The target is the ribosomal silencing factor RsfS from Bacteroidota.

Target sequence: MIKKPKVADAQTLVKVINDSLLEKKGEDILILDLKKTGTSVCDYFVICTGKSETHVNTLAQYVEHNVQEVLKDKPWQKEGYENKEWILLDYVNVIVHVFQAKSRNFYRLEQLWADGEVIAI

Starting nanobody, numbered sequentially along the chain: QVQLQESGGGLVQPGGSLRLSCAASGRISSTYIMSWFRQAPGKEREFVAVARWSGDNAFYADSVQGRFTVSRDDAKNTVYLQMNSLKPEDTAVYYCAILNLRRFPDRYDYWGQGTQVTVSA

Backbone model:
Amino acid sequence: MIKKPKVADAQTLVKVINDSLLEKKGEDILILDLKKTGTSVCDYFVICTGKSETHVNTLAQYVEHNVQEVLKDKPWQKEGYENKEWILLDYVNVIVHVFQAKSRNFYRLEQLWADGEVIAI
Amino acid sequence: QVQLQESGGGLVQPGGSLRLSCAASGRISSTYIMSWFRQAPGKEREFVAVARWSGDNAFYADSVQGRFTVSRDDAKNTVYLQMNSLKPEDTAVYYCAILNLRRFPDRYDYWGQGTQVTVSA
């Protein structure tokens, strides 16, 4: 059994992620609380659009940087840095999705989890 | 590893119905989403529908909205595409594919071999 490093609670993590995305001008940031959806994927999705491969990369890297600096937490898994069409940062209870617009429309995660609760922070 | 096998294609007249099946071998969890794509001769593969493995939420391409419905049978490890009010434009090879939300966000990991649907008077 692999144990995660010490992490802040999921709500605190979501706040740091959201602030990081805002600071780097992330577009269409959406936070979904999935706890009541009957899914066991995670507690929160944080979904964001970047304007380009470079912007998607900057957004994801800045989230990683700030979460490490503020909370001493790092993703359990991360994917998508090779193509930068969709970068996924898996913090176990929170999954961050940074998309280019075309990929966000293609995968439609927010429509699939439309029964999630939209959170305003 | 997951393997997918589509079935249920065939020849049908305009206005008719078919139900496609996508049977999965191996364990499928709530972290997966399932998609249907189709490819007509000489055209690029296009999105048809996407559903999450857990729950009832699905999303459809505009061209099939209201005519096609995704469902699943967890006991049979199978996803269905019910196609009603079929049109000649629906003629294509139909593929199912799956994506693991916690891995490989830049591509669908597993694809079936396809099943032919032909809509012709």
């Amino acid at each position: 059994m692999i144990k995660k490093p010490k992490v802040a609670d999921a709500q605190t993590l979501v706040k740091v992620i959201n602030d990081s995305l805002l600071e780097k001008k992330g577009e269409d940031i959406l936070i979904l609380d999935l706890k009541k959806t009957g899914t066991s994927v995670c507690d929160y999705f944080v979904i964001c659009t970047g304007k380009s491969e470079t912007h998607v990369n900057t957004l994801a890297q800045y989230v990683e940087h700030n979460v490490q600096e503020v909370l001493k937490d790092k993703p359990w898994q991360k994917e998508g840095y090779e193509n930068k069409e969709w970068i996924l940062l898996d913090y176990v209870n929170v999954i961050v999705h940074v998309f280019q617009a075309k990929s966000r429309n293609f995968y439609r995660l927010e429509q699939l989890w439309a029964d999630g609760e939209v959170i305003a922070i | 590893q997951v393997q997918l096998q589509e079935s249920g294609g065939g020849l049908v007249q305009p206005g008719g119905s078919l139900r496609l099946s996508c049977a999965a071998s191996g364990r499928i969890s709530s972290t997966y989403i399932m998609s249907w794509f189709r490819q007509a001769p000489g055209k690029e593969r296009e999105f048809v529908a996407v559903a999450r493995w857990s729950g009832d939420n699905a999303f459809y391409a505009d061209s099939v909205q209201g005519r096609f419905t995704v469902s699943r049978d967890d006991a049979k490890n199978t996803v269905y595409l019910q196609m009603n009010s079929l049109k000649p434009e629906d003629t294509a090879v139909y593929y199912c594919a799956i994506l693991n939300l916690r891995r490989f966000p830049d591509r669908y990991d597993y694809w079936g071999q396809g099943t032919q649907v032909t809509v012709s008077a």

All structures and effects described here come from computed predictions of the interface, not from measurements.

What happens when the nanobody takes two edits in CDR2, R52K and N57D?

Result: Predicted binding is greatly reduced, so the starting design remains the current lead. Binder R52 packs against target W113 and forms a salt bridge with target D115, while both R52 and N57 hydrogen-bond to the backbone of target L112. The variant cannot be placed reliably. Lysine may lack arginine's reach, and aspartate may repel target D115.

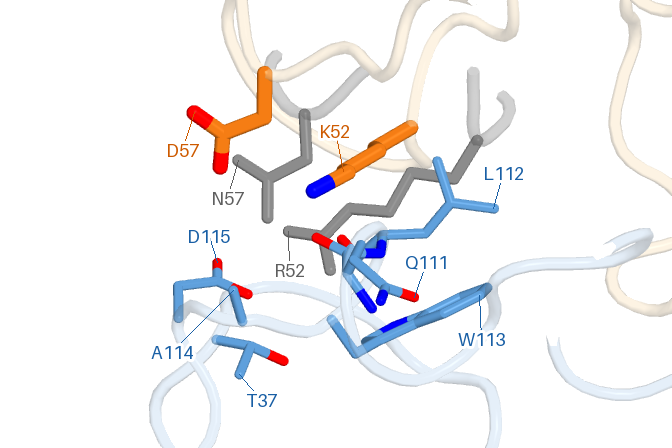
R52K and N57D are overlaid on the earlier pose near target L112, W113 and D115, with old side chains gray, new ones orange and target residues blue. Dashes in these pictures mark polar contacts in a single prediction; the discussion ignores those that don't recur across predictions.

How does the design respond to two aromatic side chains, R52Y in CDR2 and L99F in CDR3?

Result: The pair is predicted to be harmful and is dropped. Tyrosine cannot reproduce the salt bridge to target D115, and phenylalanine might crowd target W86 and Y107, where the leucine rests. With no dependable structure for the variant, both explanations are inferences.

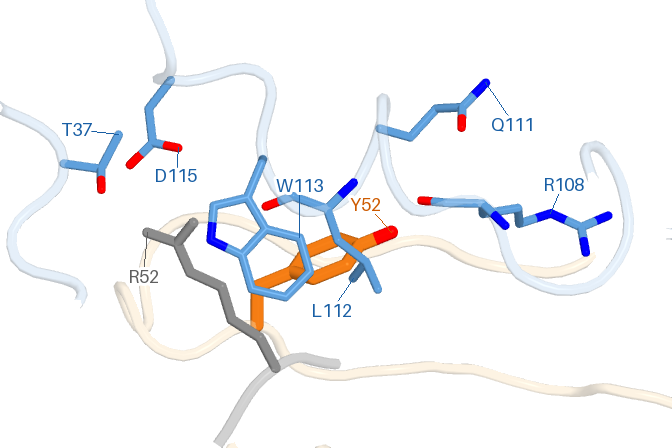
R52Y is superimposed on the earlier pose beside target L112, W113 and D115.

What do R102K and D106H, both in CDR3, do to the interface?

Result: Predicted binding is essentially unchanged, and neither edit is kept. Like arginine, lysine pairs with target D90, lies against I95 and hydrogen-bonds to the V41 backbone, but it loses the bond to the V92 backbone. Histidine retains the hydrogen bond to target N83, packs against it and adds a backbone bond to target Y107. These gains may offset the loss.

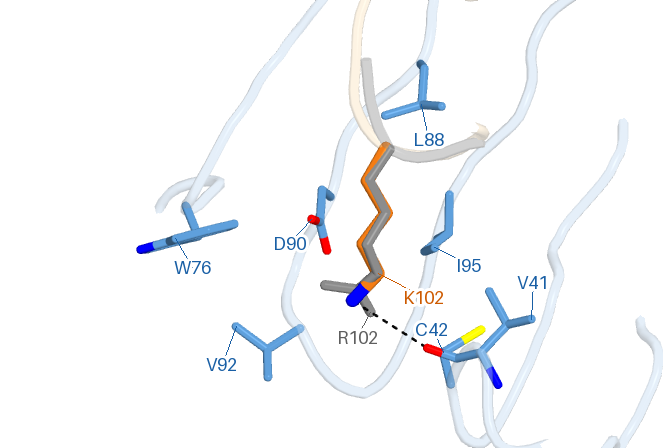
R102K is shown with target V41, D90, V92 and I95.

What if T31D in CDR1 is combined with D106G in CDR3?

Result: This step is predicted to be harmless, but the current lead stays. Binder position 31 only grazes target V41 with either side chain. Glycine at 106 gives up the hydrogen bond to target N83 and makes one through its backbone to target Y107, possibly an even trade.

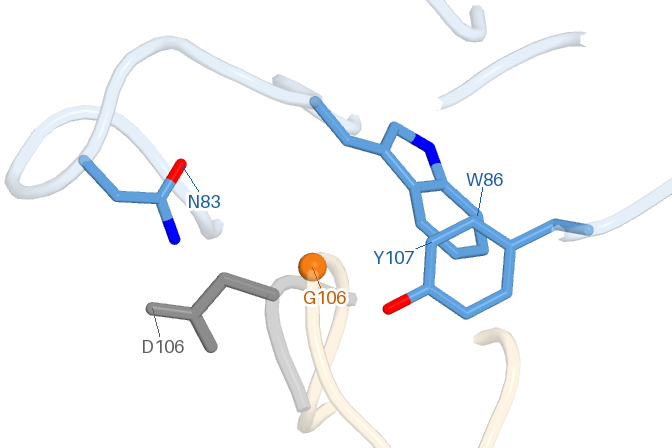
D106G appears alongside target N83, W86 and Y107.

How does D106G fare with a different partner, L101I in CDR3?

Result: Predicted binding is improved, and both edits enter the current lead. Leucine at 101 touched target L109 and W113, whereas isoleucine touches F45 and W113. Binder G106 again bonds to target Y107, and new hydrogen bonds join binder R52 to target T39 and binder R103 to target Q77. Given the previous step, the branched shape of isoleucine is a plausible cause, although L101I is not tested alone.

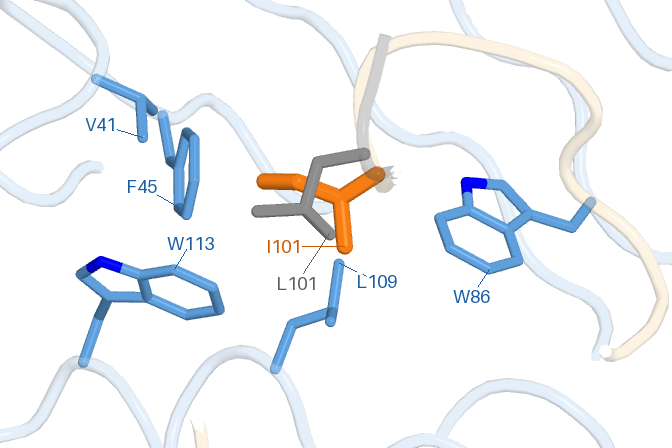
L101I is drawn among target F45, L109 and W113.

What follows from editing CDR2 with V50I and R52T?

Result: Predicted binding is sharply reduced, and the edits are discarded. In the current lead, binder V50 rests on target L112, while R52 links target T39, L112, W113 and D115. No trustworthy pose emerges for the variant. A short, neutral threonine probably cannot span those residues, though extra bulk at 50 may also matter.

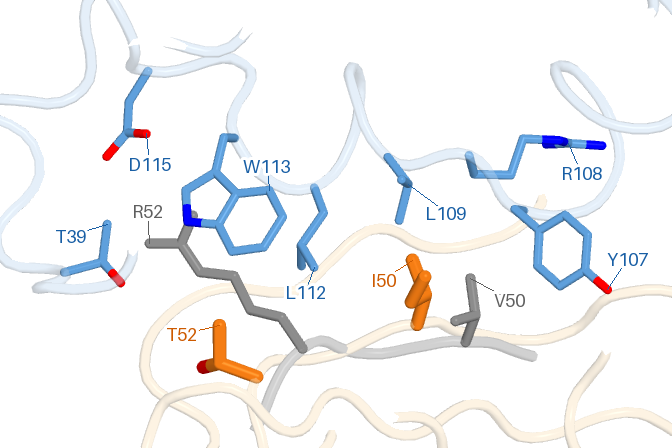
R52T and V50I are shown near target T39, L112, W113 and D115.

What is the effect of R52K in CDR2 together with I101T in CDR3?

Result: The combination is predicted to be very harmful and is not kept. Its binding position is uncertain. Lysine preserves the charge facing target D115 but lacks arginine's flat group of hydrogen-bond donors. Threonine brings a hydroxyl to where isoleucine met the target's nonpolar F45 and W113. Either could account for the loss.

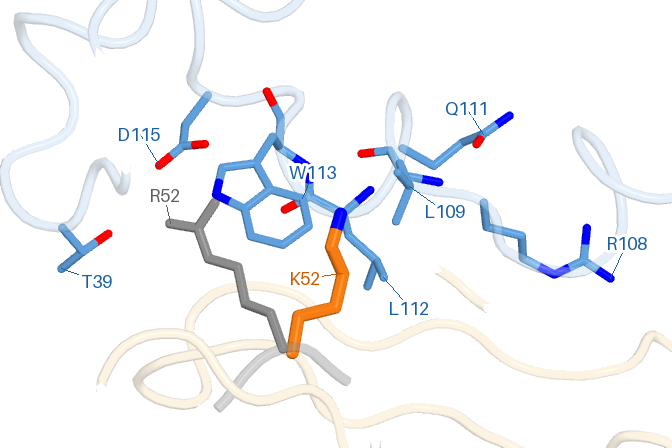
R52K is laid over the earlier pose, next to target T39, L112, W113 and D115.

Where does the design end up with I33Y in CDR1 plus I101L and F104G in CDR3?

Result: Predicted binding is reduced, so the current lead stands. Binder position 33 moves from target L112 and W113 to L109 and L112, and position 101 loses target F45. Position 104 makes only glancing contact before and after. Binder R52 also loses its bond to the target L112 backbone, and binder S54 leaves target T39, suggesting that the larger tyrosine may disturb CDR2.

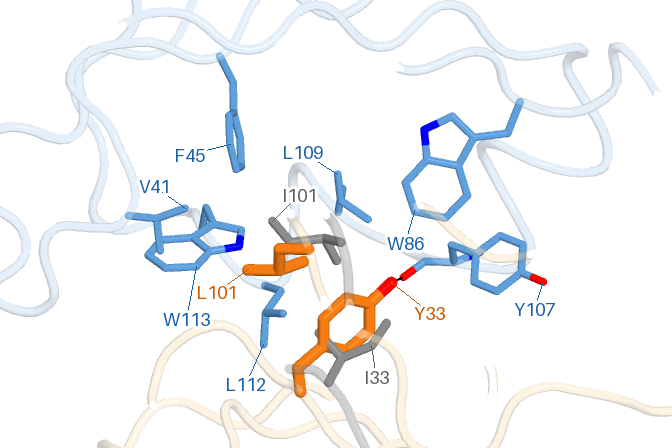
I101L and I33Y are pictured with target F45, L109, L112 and W113.

What comes of two longer side chains, S30M in CDR1 and N57R in CDR2?

Result: Predicted binding stays about level, and the edits are left behind. Methionine packs against target T39, which serine only brushed. Arginine keeps the bond to the target L112 backbone and also reaches Q111, A114 and D115. However, the hydrogen bonds from binder R52 to target T39 and binder R103 to target Q77 disappear, perhaps cancelling the gains.

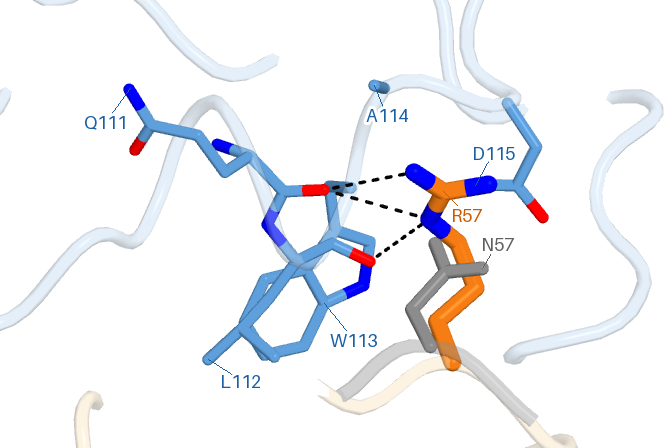
N57R is shown beside target Q111, L112, A114 and D115.

And if the same positions take S30Q and N57G?

Result: These edits are predicted to be harmless, though they are not adopted. Glutamine merely skims target T39, S40 and V41. Glycine gives up asparagine's hydrogen bond and packing with target L112, and binder R52 loses its bond to target T39. Since both arginine and glycine are tolerated at 57, that side chain seems to contribute little.

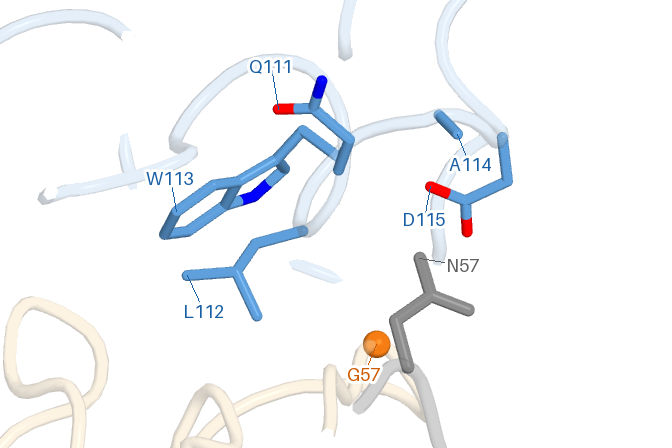
N57G is drawn near the target stretch from Q111 to D115.

How do L99I and Y108W, toward opposite ends of CDR3, affect the design?

Result: They reduce predicted binding and are dropped. Isoleucine at 99 keeps target W86 but loses Y107, while tryptophan at 108 adds target F106 to the existing contact with Y107. Binder R52 and S54 both lose contacts with target T39. The larger ring apparently does not offset these losses, but the edits cannot be judged separately.

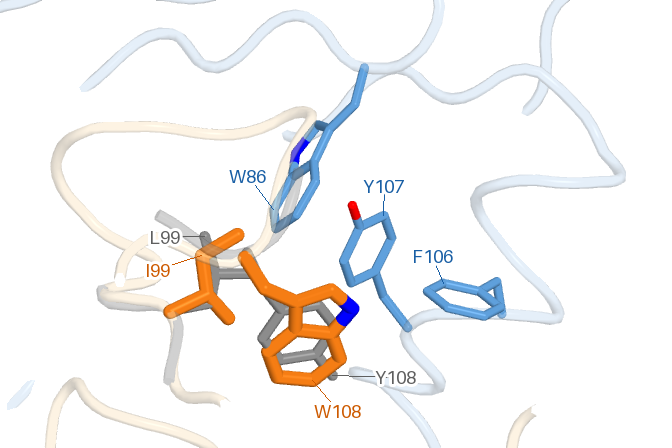
L99I and Y108W appear with target W86, F106 and Y107.

What happens with an edit in each loop, I33L in CDR1, N57G in CDR2 and F104G in CDR3?

Result: The set is predicted to be helpful, and all three join the current lead. Leucine at 33 holds target L112 and W113, as isoleucine did. Glycine at 57 largely lets go of target L112, and position 104 stays marginal. Binder I101 exchanges target F45 for L109, while binder L99 loses target W86 and R103 loses its bond to target Q77. The contacts do not clearly explain the gain.

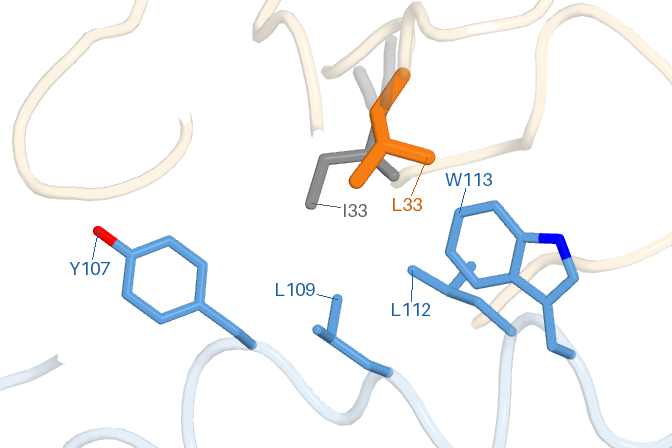
I33L is shown with target L109, L112 and W113.

What about L33Y in CDR1, A58T in CDR2 and I101L in CDR3?

Result: Predicted binding is much reduced, and the current lead is retained. Tyrosine again trades target W113 for L109, and binder R52 again loses its bond to the target L112 backbone. Position 58 hardly meets the target, and leucine at 101 swaps target W86 for F45. The repeated pattern casts suspicion on tyrosine, although I101L accompanies it both times.

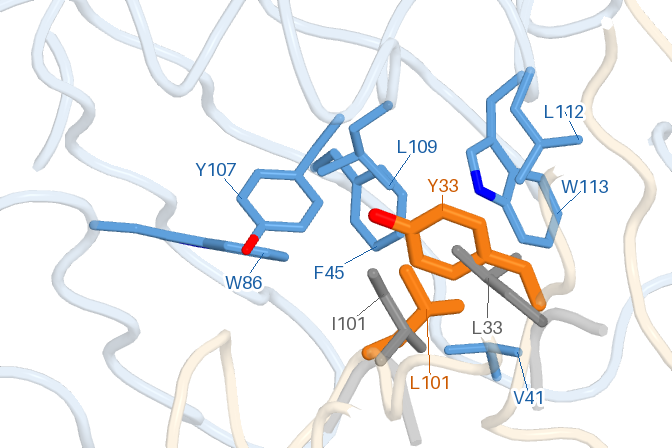
I101L and L33Y are drawn among target F45, W86, L109, L112 and W113.

How does the interface take two positive charges, L33K in CDR1 and G104R in CDR3?

Result: This step is predicted to be strongly harmful and is rejected. Lysine forms a salt bridge with target D115, and arginine forms others with target E79 and E82, where glycine offered almost nothing. But the nanobody shifts, position 33 stops packing against target L112, and binder R52 loses its hold on target L112 and W113. The new charge pairs seem a poor substitute for that arrangement.

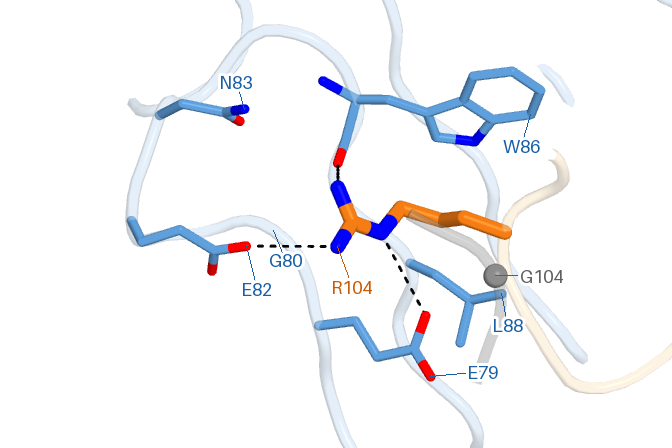
G104R is pictured beside target E79, E82, W86 and L88.

What do R52L and F59W in CDR2 do alongside R103Y in CDR3?

Result: They greatly reduce predicted binding, and none is carried forward. The variant has no reliable placement. Leucine cannot supply arginine's polar bonds to target T39, L112 and D115, and tyrosine cannot keep the salt bridge from binder R103 to target E79. Tryptophan might also crowd target Y107, R108 and L112, which binder F59 covers.

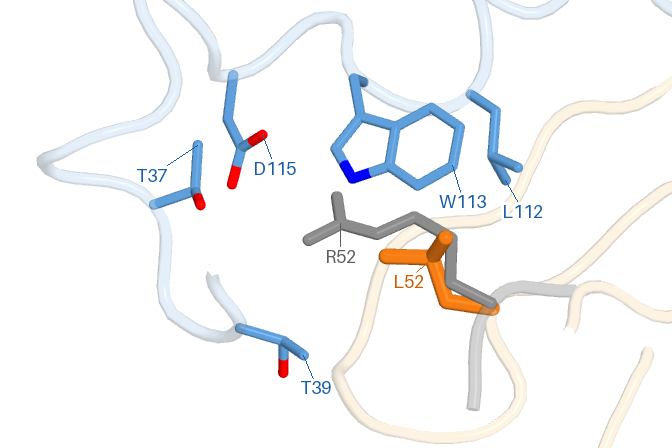
R52L is shown near target T39, L112, W113 and D115.

What is the outcome of two smaller residues, M34V in CDR1 and L99G in CDR3?

Result: Predicted binding is greatly improved, making this variant the current lead. Neither new residue contacts the target consistently, and position 99 gives up target Y107. Instead, binder P105 gains packing against target F99 and Y107, although binder I101 loses target V41 and W86. Removing the leucine may let CDR3 settle differently, or valine may adjust the support beneath the loops. This step cannot separate the two.

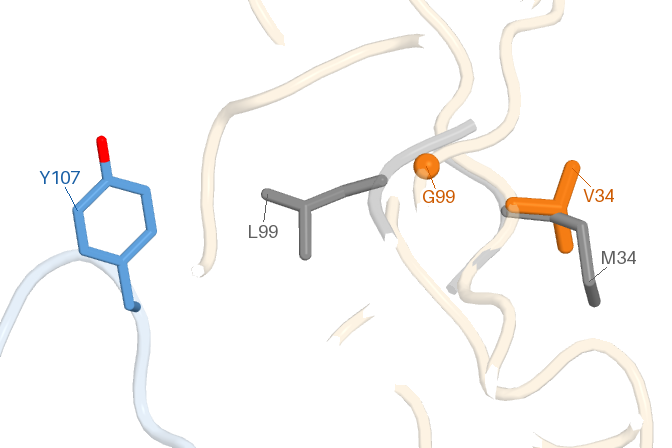
L99G and M34V are drawn with target Y107.

How does the design fare with F59D in CDR2 and P105I in CDR3?

Result: The edits are predicted to be very harmful and are set aside. Phenylalanine covered target Y107, R108 and L112, whereas aspartate pairs with R108 and touches Q111. Isoleucine at 105 keeps target F99 and Y107 but exchanges W86 for L109, which binder I101 loses. The cost may come from losing the aromatic surface, proline's constraint on the loop, or both.

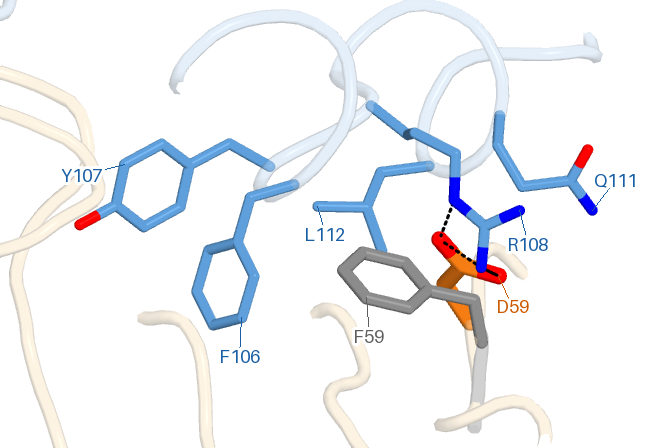
F59D appears next to target Y107, R108, Q111 and L112.

What results from R52E in CDR2 with I101V in CDR3?

Result: Predicted binding is severely reduced, leaving the current lead in place. The variant cannot be positioned with confidence. Glutamate would put a negative charge where arginine paired with target D115, so repulsion is a likely cause. Valine may also fill the space beside target L109 and W113 less fully than isoleucine.

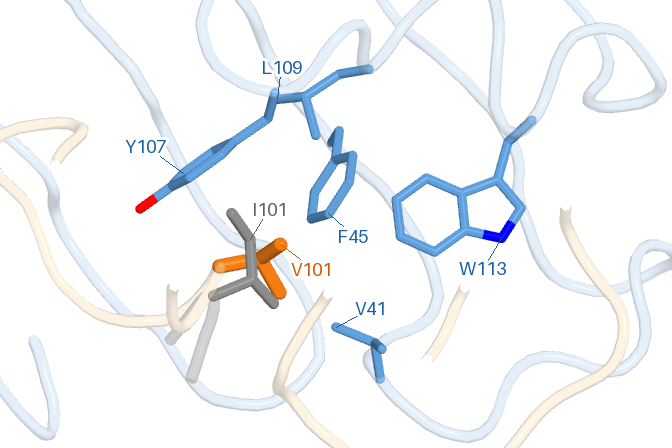
I101V is shown among target V41, F45, L109 and W113.

The best design overall carries I33L, M34V, N57G, L99G, L101I, F104G and D106G. Its predicted binding is greatly improved over the start, and its interface is modelled with confidence.

Final sequence: QVQLQESGGGLVQPGGSLRLSCAASGRISSTYLVSWFRQAPGKEREFVAVARWSGDGAFYADSVQGRFTVSRDDAKNTVYLQMNSLKPEDTAVYYCAIGNIRRGPGRYDYWGQGTQVTVSA

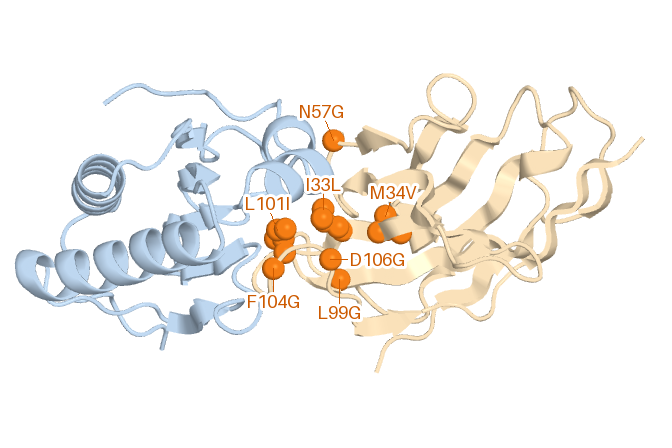
The whole final complex is shown with the target pale blue, the binder pale orange and the side chains that differ from the start as orange spheres.

The predictions favor a binder that holds the target's L112, W113 and D115 with both packing and polar bonds. Arginine at binder position 52 does this and also reaches target T39. Every variant replacing it fares worse, even with lysine, though each carries other edits too. Around it, the favored side chains are nonpolar: leucine at 33 against target L112 and W113, isoleucine at 101 against target L109 and W113, and phenylalanine at 59 across target Y107, R108 and L112.

In CDR3, the favored design has proline at 105 against target W86, F99 and Y107, and a positive residue at 102 facing target D90. Binder R107, never edited, pairs with target E79 and E82. Glycine suits binder positions 57, 99, 104 and 106 in the combinations tried, perhaps by leaving the main contacts room to settle.

The predictions disfavor combinations that replace binder R52, put tyrosine or lysine at 33, shrink I101, or give up F59 and P105. They also caution against adding salt bridges or bulk at the expense of the existing hold on target L112 and W113.